# Side-chain replacements in an antibody Fv against translation initiation factor IF-1

The site on *Thermus thermophilus* translation initiation factor IF-1 poses a problem of mixed chemistry. A binder must cover aliphatic side chains on the strands and a loop bearing proline and tyrosine, while accommodating nearby charges of both signs. All structures and effects on binding described here are computed, and are plausible estimates rather than measurements.

Target sequence: MAKEKDTIRTEGVVTEALPNATFRVKLDSGPEILAYISGKMRMHYIRILPGDRVVVEITPYDPTRGRIVYRK

Starting Fv: VH: QVQLVQSGAEVKKPGASVKVSCKASGYIFPYGPANWMRQAPGQGLEWMGWITSLVNATTYADKFQGRVTFTLDTSISTAYMELSRLRSDDTAVYYCARIGLDGGKLISYWGQGTLVTVSS VL: DVVMTQSPLSLPVTLGQPASISCRSSQSLLDDDGKDRLHWYLQKPGQSPQLLIYLASNRASGVPDRFSGSGSGTDFTLKISRVEAEDVGVYYCMQTFSIRVTFGQGTKLEIK

Predicted starting complex, target first:
């Protein structure tokens, strides 16, 4: 059984693509974070480019590390 | 150096409300969460919830949902916790804390605590 | 919520002897970066809690090296190699894997 992890979903805009499927995302709340794409998005070959609007999962206790779960 | 300074002790009657402040001085971490905990006399630590401006979000522990409100005034680096409809079992020391990873290290700053006594 | 269970709840120790405290969580605290979101605190009498160990095994700044943390997943241990008088207080494990923080019940360490 997969372990459950509570997260918060928020939106932002990708500002930079980085190596290894990581990205800088400017959150609507103001800060910029590092985020990586979800395994589900990798399996579906979803491409993320600077300027894309994304949904990111974060935890408040490690806000510098997010997971992109959806491209709008 | 970072310090969290809380407002002073309060004595309240049942049915009243209390509002505790928590001011951060020194380094400001405006997007990290402000956590609130309490500790009844002789009891363990109990998490009440947190508020963060990182994503403009607040979470309350289920036990306090509907009675507690957190607010944050980032202009003066101060978090507030308000607990309403007080009863005698709300007598406790209330703590604010900034807890989160920064550069792979956990920062953990706690206020000095605020004793709230609820008695008739 | 993630349930955190400590044992023992009361720990009388002879000065200079080792002490060991266990913490078990109701689900894995191991995150996708390979680090367990489990931390240990000490609350000395009359004081606010202070961080001892973060991410299961890292000592916080200023914490003596007689304190060590170990474990992964659901089972964690705090060890004190030689108990000193200043170690008296209540020890808590705390998890930040969930957005809803939970604490263990606390372990009261006393010198007997």
């Amino acid at each position: 059984m997969a372990k459950e992890k509570d997260t918060i979903r928020t939106e932002g805009v990708v500002t930079e693509a980085l190596p290894n499927a990581t990205f800088r995302v400017k959150l609507d709340s103001g800060p910029e974070i590092l985020a990586y794409i979800s395994g589900k998005m990798r399996m579906h070959y979803i491409r993320i480019l600077p300027g894309d609007r994304v949904v990111v999962e974060i935890t408040p206790y490690d806000p510098t590390r997010g997971r992109i779960v959806y491209r709008k | 150096q970072v310090q969290l300074v809380q407002s002073g002790a309060e004595v309240k009657k049942p049915g009243a409300s209390v509002k505790v402040s928590c001011k951060a001085s020194g380094y400001i971490f405006p997007y990290g969460p402000a956590n609130w905990m309490r500790q009844a006399p002789g009891q363990g630590l109990e998490w009440m919830g947190w508020i963060t401006s990182l994503v403009n979000a607040t979470t309350y522990a289920d036990k306090f949902q509907g009675r507690v409100t957190f607010t944050l005034d980032t202009s003066i680096s101060t978090a507030y916790m308000e607990l309403s409809r007080l009863r005698s079992d709300d007598t406790a020391v209330y703590y604010c804390a900034r807890i989160g990873l920064d550069g792979g290290k956990l920062i953990s700053y706690w206020g000095q605590g605020t004793l709230v006594t609820v008695s008739s | 919520d993630v349930v955190m269970t400590q044992s023992p709840l009361s720990l009388p120790v002879t000065l200079g002897q080792p002490a060991s405290i266990s913490c078990r969580s109701s689900q894995s605290l191991l995150d996708d970066d390979g680090k367990d979101r489990l931390h240990w605190y000490l609350q000395k009498p009359g004081q606010s809690p202070q961080l001892l160990i973060y991410l299961a095994s890292n000592r916080a700044s200023g914490v003596p090296d007689r304190f060590s943390g170990s474990g992964s997943g659901t089972d964690f241990t705090l060890k004190i190699s030689r108990v000193e008088a200043e170690d008296v207080g209540v020890y808590y494990c705390m998890q930040t894997f969930s957005i809803r923080v939970t604490f263990g019940q606390g372990t009261k360490l006393e010198i007997k």

Binder residues are marked HC (heavy chain) or LC (light chain), and unmarked residues belong to the target. Numbering is sequential along each chain. Each trial modifies the parent sequence, meaning the best design so far.

## HC L101V and LC F97Y

HC L101 shares a backbone hydrogen bond with target Y61 and touches D62, while LC F97 lies against K5. The variant's predicted interaction with the target is unaffected. Valine keeps the hydrogen bond, which needs no particular side chain, and tyrosine adds contact with K3 to no evident benefit.

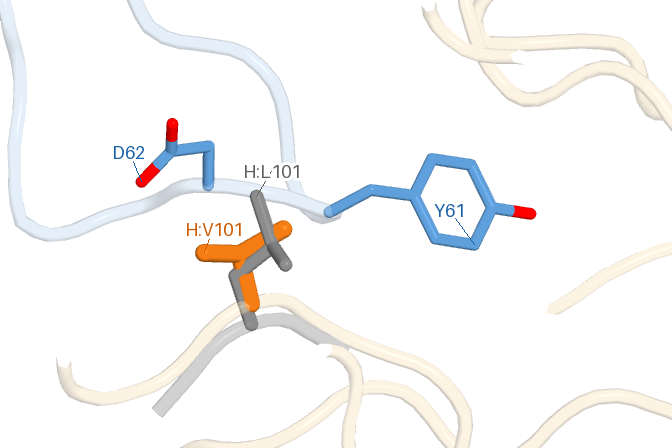
HC L101V beside target Y61 and D62, with the old side chain gray, the new one orange and target residues blue. Dashes in these pictures mark polar contacts in a single prediction; the discussion ignores those that don't recur across predictions.

## HC A34V

HC A34, in CDR-H1, has no stable target contact. The mutant is expected to bind much as the parent sequence does. Valine also stays clear of the target, which probably explains the tolerance.

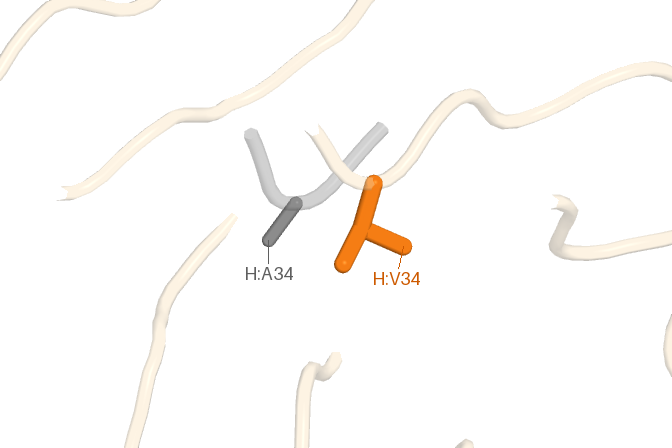
HC A34V, with no target residue near enough to draw.

## HC N35W and HC L54W

HC N35 hydrogen-bonds to Y61, while HC L54 touches P31, I58 and P63 and makes a backbone hydrogen bond to S29. This form is predicted to perform worse than the parent sequence. It cannot be placed reliably on the target, so crowding by either tryptophan remains conjecture.

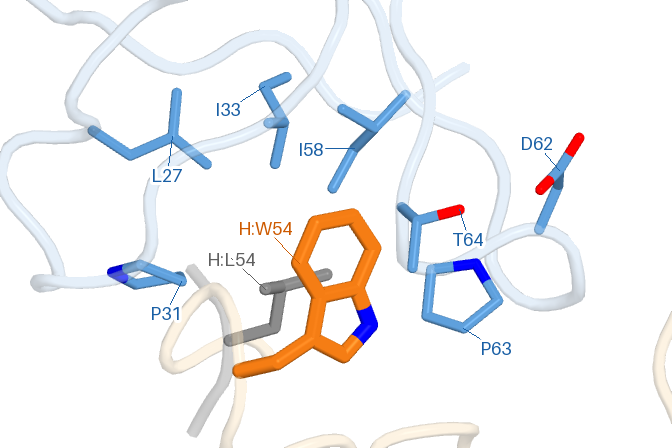
HC L54W among target L27, P31, I58 and P63.

## HC Y31P, HC V55I and LC S98G

HC Y31 rests on target P31, HC V55 covers I8, T10 and I58, and LC S98 hydrogen-bonds to D6. The binder carrying these replacements shows essentially no change in computed affinity. Proline meets P63, isoleucine keeps the strand contacts, and glycine loses the hydrogen bond, perhaps offset by added packing around Y61.

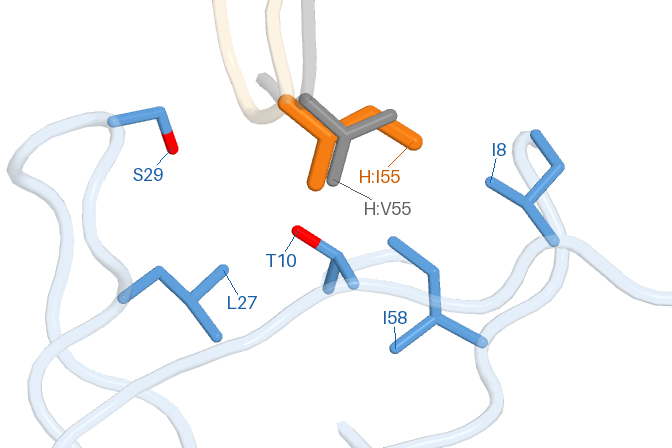
HC V55I facing target I8, T10 and I58.

## LC I99K

LC I99, in CDR-L3, lies against D6 and P60. The modelled interaction is unaffected. Lysine retains both contacts and adds a salt bridge to D6 and backbone hydrogen bonds, gains that the cost of desolvating its charge may cancel.

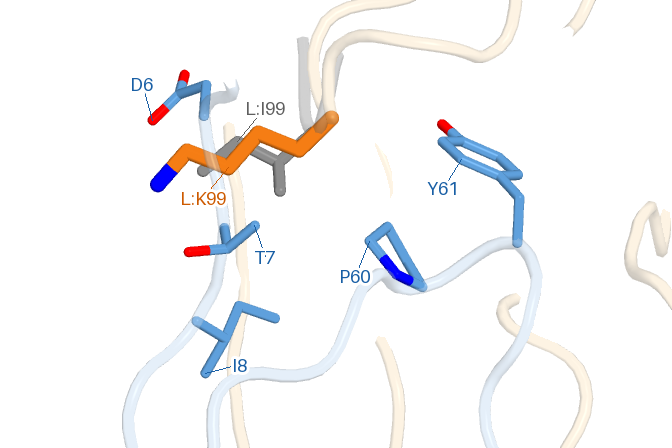
LC I99K near target D6, P60 and Y61.

## HC P33L, HC I99W and HC L101M

HC P33 touches P60 and Y61, HC I99 grazes Y61, and HC L101 bonds to the Y61 backbone. The mutant is expected to bind about as avidly as the parent sequence. The pose shifts, with leucine on P63, tryptophan on P60 and Y61, and methionine on Y61 and D62. This packing may compensate for the hydrogen bonds to Y61 lost at HC positions 35 and 101.

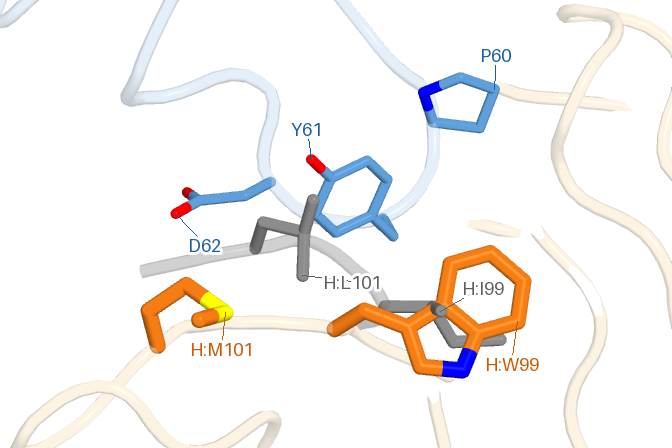
HC L101M and HC I99W near target P60, Y61 and D62, with the old binder laid onto the new pose.

## HC S53Q, LC L30Q and LC D31E

HC S53 brushes S29, LC L30 has no stable contact, and LC D31 forms salt bridges with K5 and R65. Predicted performance is on a par with the parent sequence. Neither glutamine engages the target, and glutamate pairs only with K5, suggesting that the R65 bridge is dispensable.

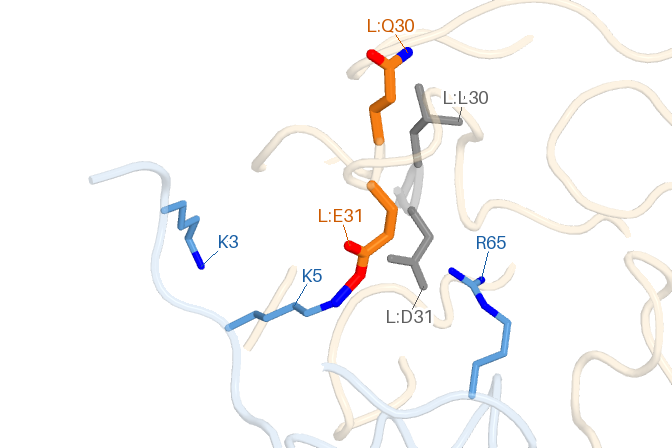
LC D31E and LC L30Q with target K3, K5 and R65.

## HC G100F and LC V101S

HC G100, in CDR-H3, scarcely reaches Y61, which LC V101 contacts from CDR-L3. The variant shows a predicted gain in affinity and becomes the parent sequence. Phenylalanine covers Y61 and P63, while serine stays against Y61. Framework HC W47 now hydrogen-bonds to Y61, and HC F29 meets P63 and T64. The ring plausibly fills vacant space while serine makes room for the tyrosine hydroxyl, although this trial cannot separate their contributions.

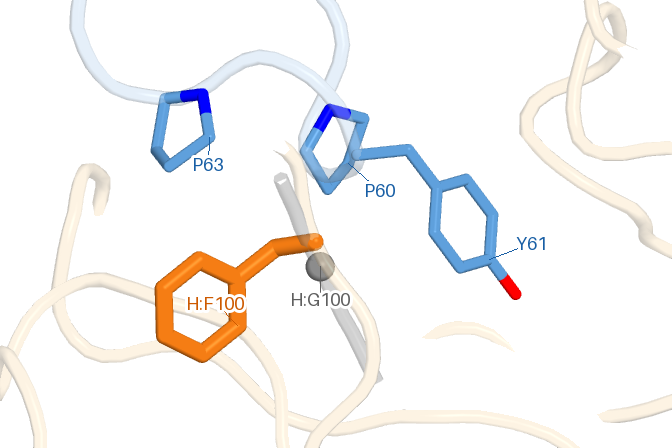
HC G100F beside target P60, Y61 and P63.

## HC F100W

HC F100 spans Y61 and P63. With tryptophan, the computed interaction is unaffected. The larger ring holds only P63, and the hydrogen bond from HC W47 disappears. Light-chain contacts gained at K5 and T7 may make up the difference.

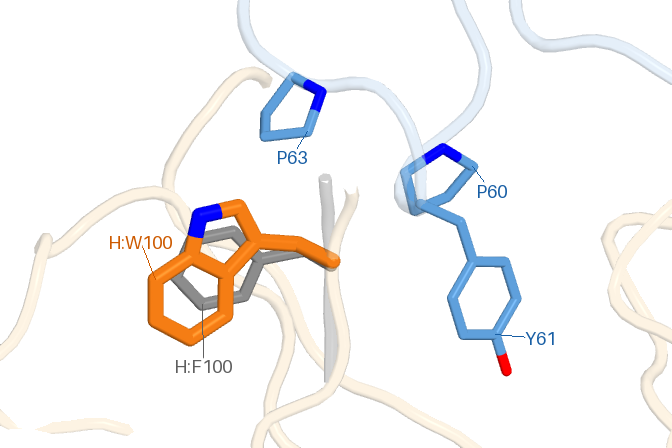
HC F100W beside target P60, Y61 and P63.

## HC S53P, LC F97L and LC R100S

HC S53 and LC R100 skim S29 and D6 respectively, and LC F97 touches K5. The mutant is expected to match the parent sequence in binding. Leucine preserves the K5 contact while proline and serine make none, so little of importance seems to be removed.

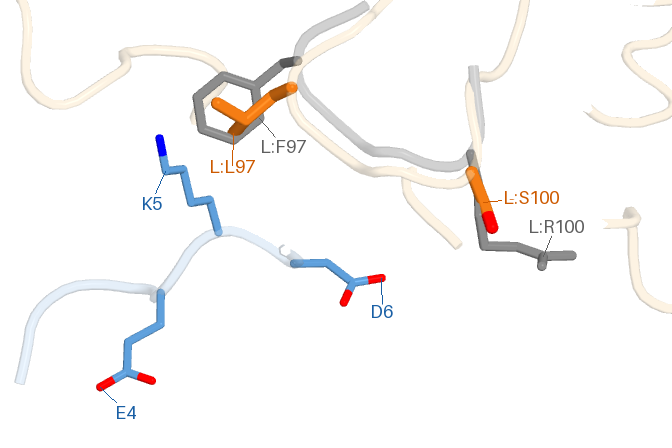
LC F97L and LC R100S with target E4, K5 and D6.

## LC S98R

LC S98 hydrogen-bonds to D6. The arginine form is predicted to perform on a par with the parent sequence. It reaches K3 and forms a salt bridge with D6, but competition from water may leave that pair worth no more than the original bond.

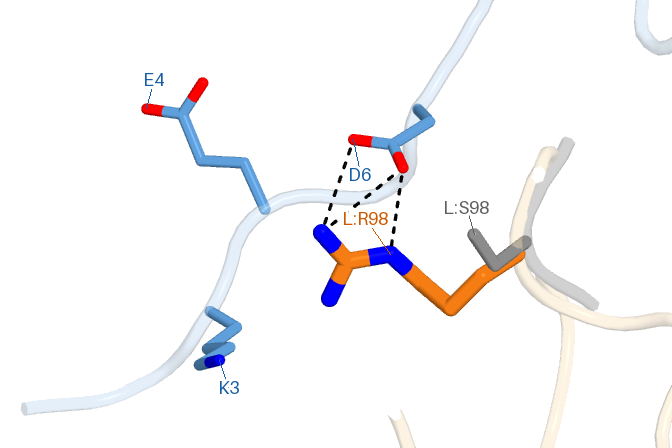
LC S98R near target K3, E4 and D6.

## HC S53T, LC D31H and LC A60E

HC S53 brushes S29, LC D31 pairs with K5, and LC A60, in CDR-L2, has no stable contact. The binder shows a gain in computed affinity, and all three replacements are carried forward. Histidine gives up the salt bridge and only grazes Y36, while threonine and glutamate do not engage the target. LC R37 no longer sits near R65, which may relieve repulsion, but the contacts neither explain the gain clearly nor single out a replacement.

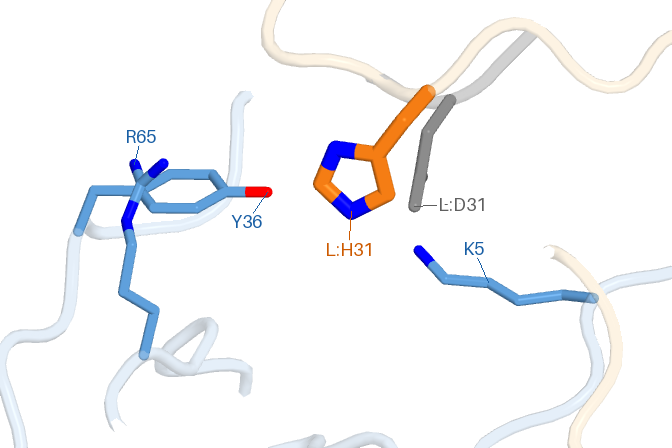
LC D31H with target K5, Y36 and R65.

## HC P33Q, HC V55I and LC H31P

HC P33 rests on P60, HC V55 covers I8, T10 and I58, and LC H31 grazes Y36. The predicted interaction suffers greatly. Isoleucine keeps its contacts, but glutamine hardly reaches P60, proline leaves the target, and HC F29 loses P63 and T64. Removing one proline and introducing another may reshape CDR-H1 or CDR-L1, though no single cause is isolated.

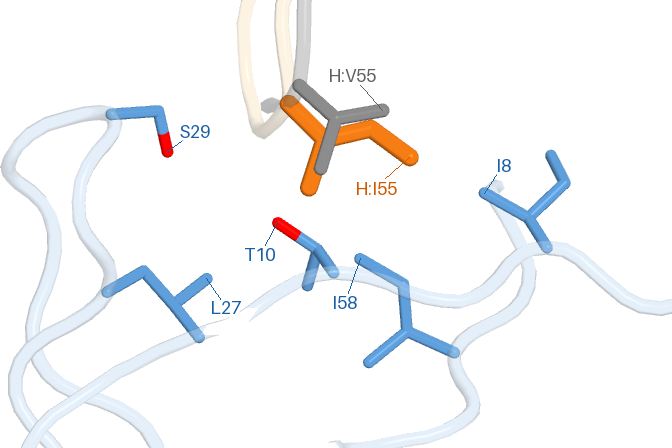
HC V55I beside target I8, T10 and I58.

## LC I99M

LC I99 now touches D6, T7, I8 and P60. The mutant is expected to bind less avidly than the parent sequence. Methionine loses I8, as does HC W50, and HC L54 loses L27 and I58. An unbranched chain may support this hydrophobic patch poorly, without the compensating salt bridge that lysine offers in the starting design.

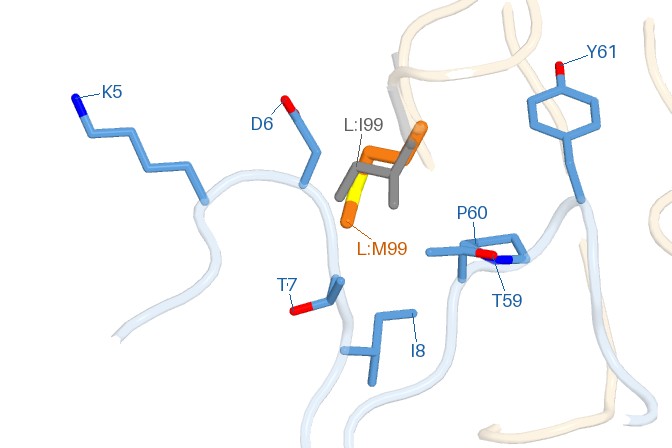
LC I99M among target D6, T7, I8 and P60.

## HC D102L

HC D102, in CDR-H3, lies just within reach of T64. The leucine form is predicted to perform better and becomes the parent sequence. Its own contact with T64 is equally marginal, although LC I99 gains contact with K5. Removing a charge from the interface rim may lower the cost of desolvation, but direct contacts do not explain the result.

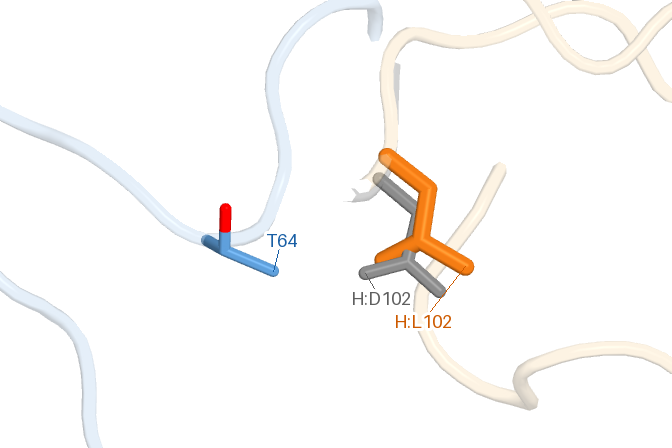
HC D102L near target T64.

## HC Y31I and LC S98W

HC Y31 rests on target P31, and LC S98 now hydrogen-bonds to the K5 backbone. The binder shows a large loss of predicted affinity. Isoleucine moves to P63, which HC F29 loses, and tryptophan trades the hydrogen bond for contact with A2 and D6. Both positions tolerate other replacements in earlier parents, so the cause probably lies in these particular side chains or their altered surroundings.

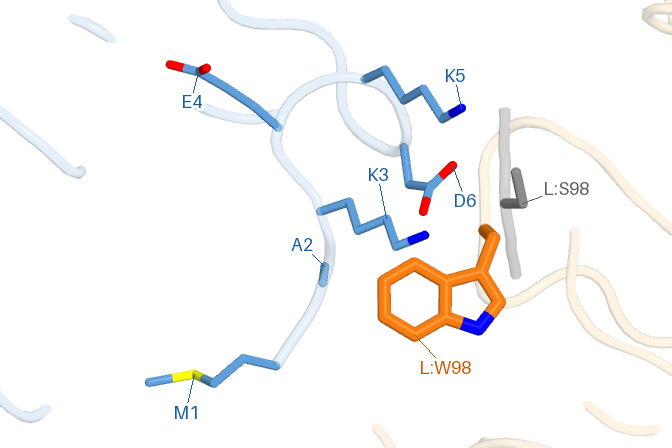
LC S98W beside target residues M1 to D6.

## LC H31F

LC H31 makes only glancing contact with Y36. The modelled interaction is unaffected. Phenylalanine comes no more firmly into contact, suggesting that the polar groups of histidine contribute little here.

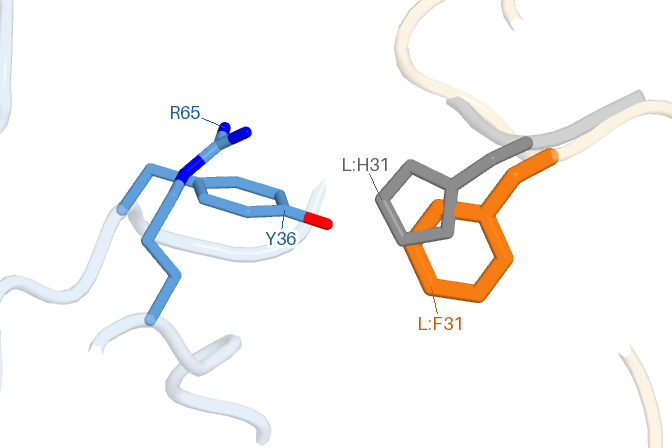
LC H31F with target Y36 and R65.

## LC S101V

LC S101 sits against Y61, and this replacement restores the starting valine. The mutant is expected to bind less avidly than the parent sequence. Valine still touches Y61, but that tyrosine loses its hydrogen bond with HC W47 and its packing against HC N35. Serine thus appears to contribute in its own right, probably by letting Y61 settle among these neighbours.

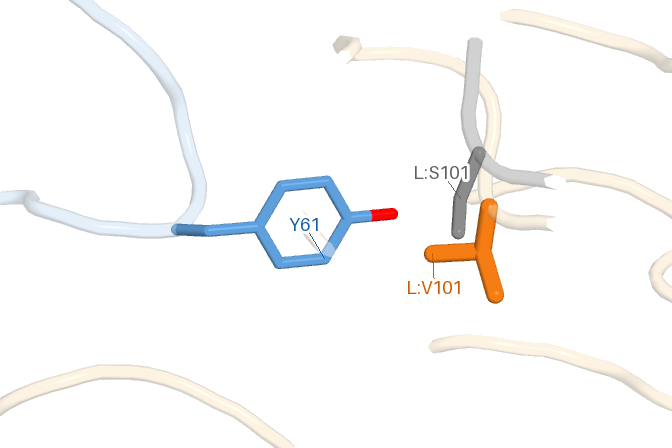
LC S101V against target Y61.

## The resulting design and the preferences of the site

The best design combines HC S53T, HC G100F, HC D102L, LC D31H, LC A60E and LC V101S, and is predicted to bind far better than the starting Fv.

Final Fv: VH: QVQLVQSGAEVKKPGASVKVSCKASGYIFPYGPANWMRQAPGQGLEWMGWITTLVNATTYADKFQGRVTFTLDTSISTAYMELSRLRSDDTAVYYCARIFLLGGKLISYWGQGTLVTVSS VL: DVVMTQSPLSLPVTLGQPASISCRSSQSLLHDDGKDRLHWYLQKPGQSPQLLIYLASNRESGVPDRFSGSGSGTDFTLKISRVEAEDVGVYYCMQTFSIRSTFGQGTKLEIK

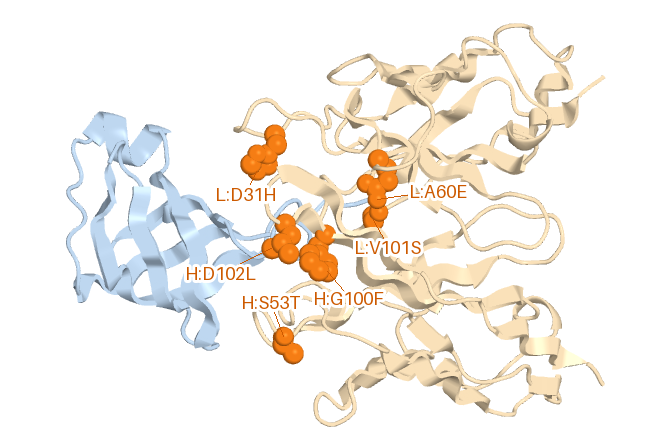
The final complex, with the target pale blue, the binder pale orange and the replaced side chains as orange spheres.

The predictions favor a binder that encloses target Y61 and its loop. This means an aromatic ring at HC 100, a small polar residue at LC 101, and hydrogen bonds from HC N35, HC W47 and the backbone of HC 101. Around them, HC P33 and HC F29 cover P60 and P63, and LC R37 pairs with D62. The adjoining strands are served by hydrophobic side chains, namely HC W50 and branched residues at HC 54, HC 55 and LC 99.

At the rim, leucine is preferred to aspartate at HC 102, LC 31 needs no acid, and added salt bridges to D6 bring no predicted advantage. The predictions disfavor methionine at LC 99 and valine at LC 101. They also argue against three combinations whose members cannot be blamed individually: tryptophans at HC 35 and HC 54, HC Y31I with LC S98W, and HC P33Q with HC V55I and LC H31P.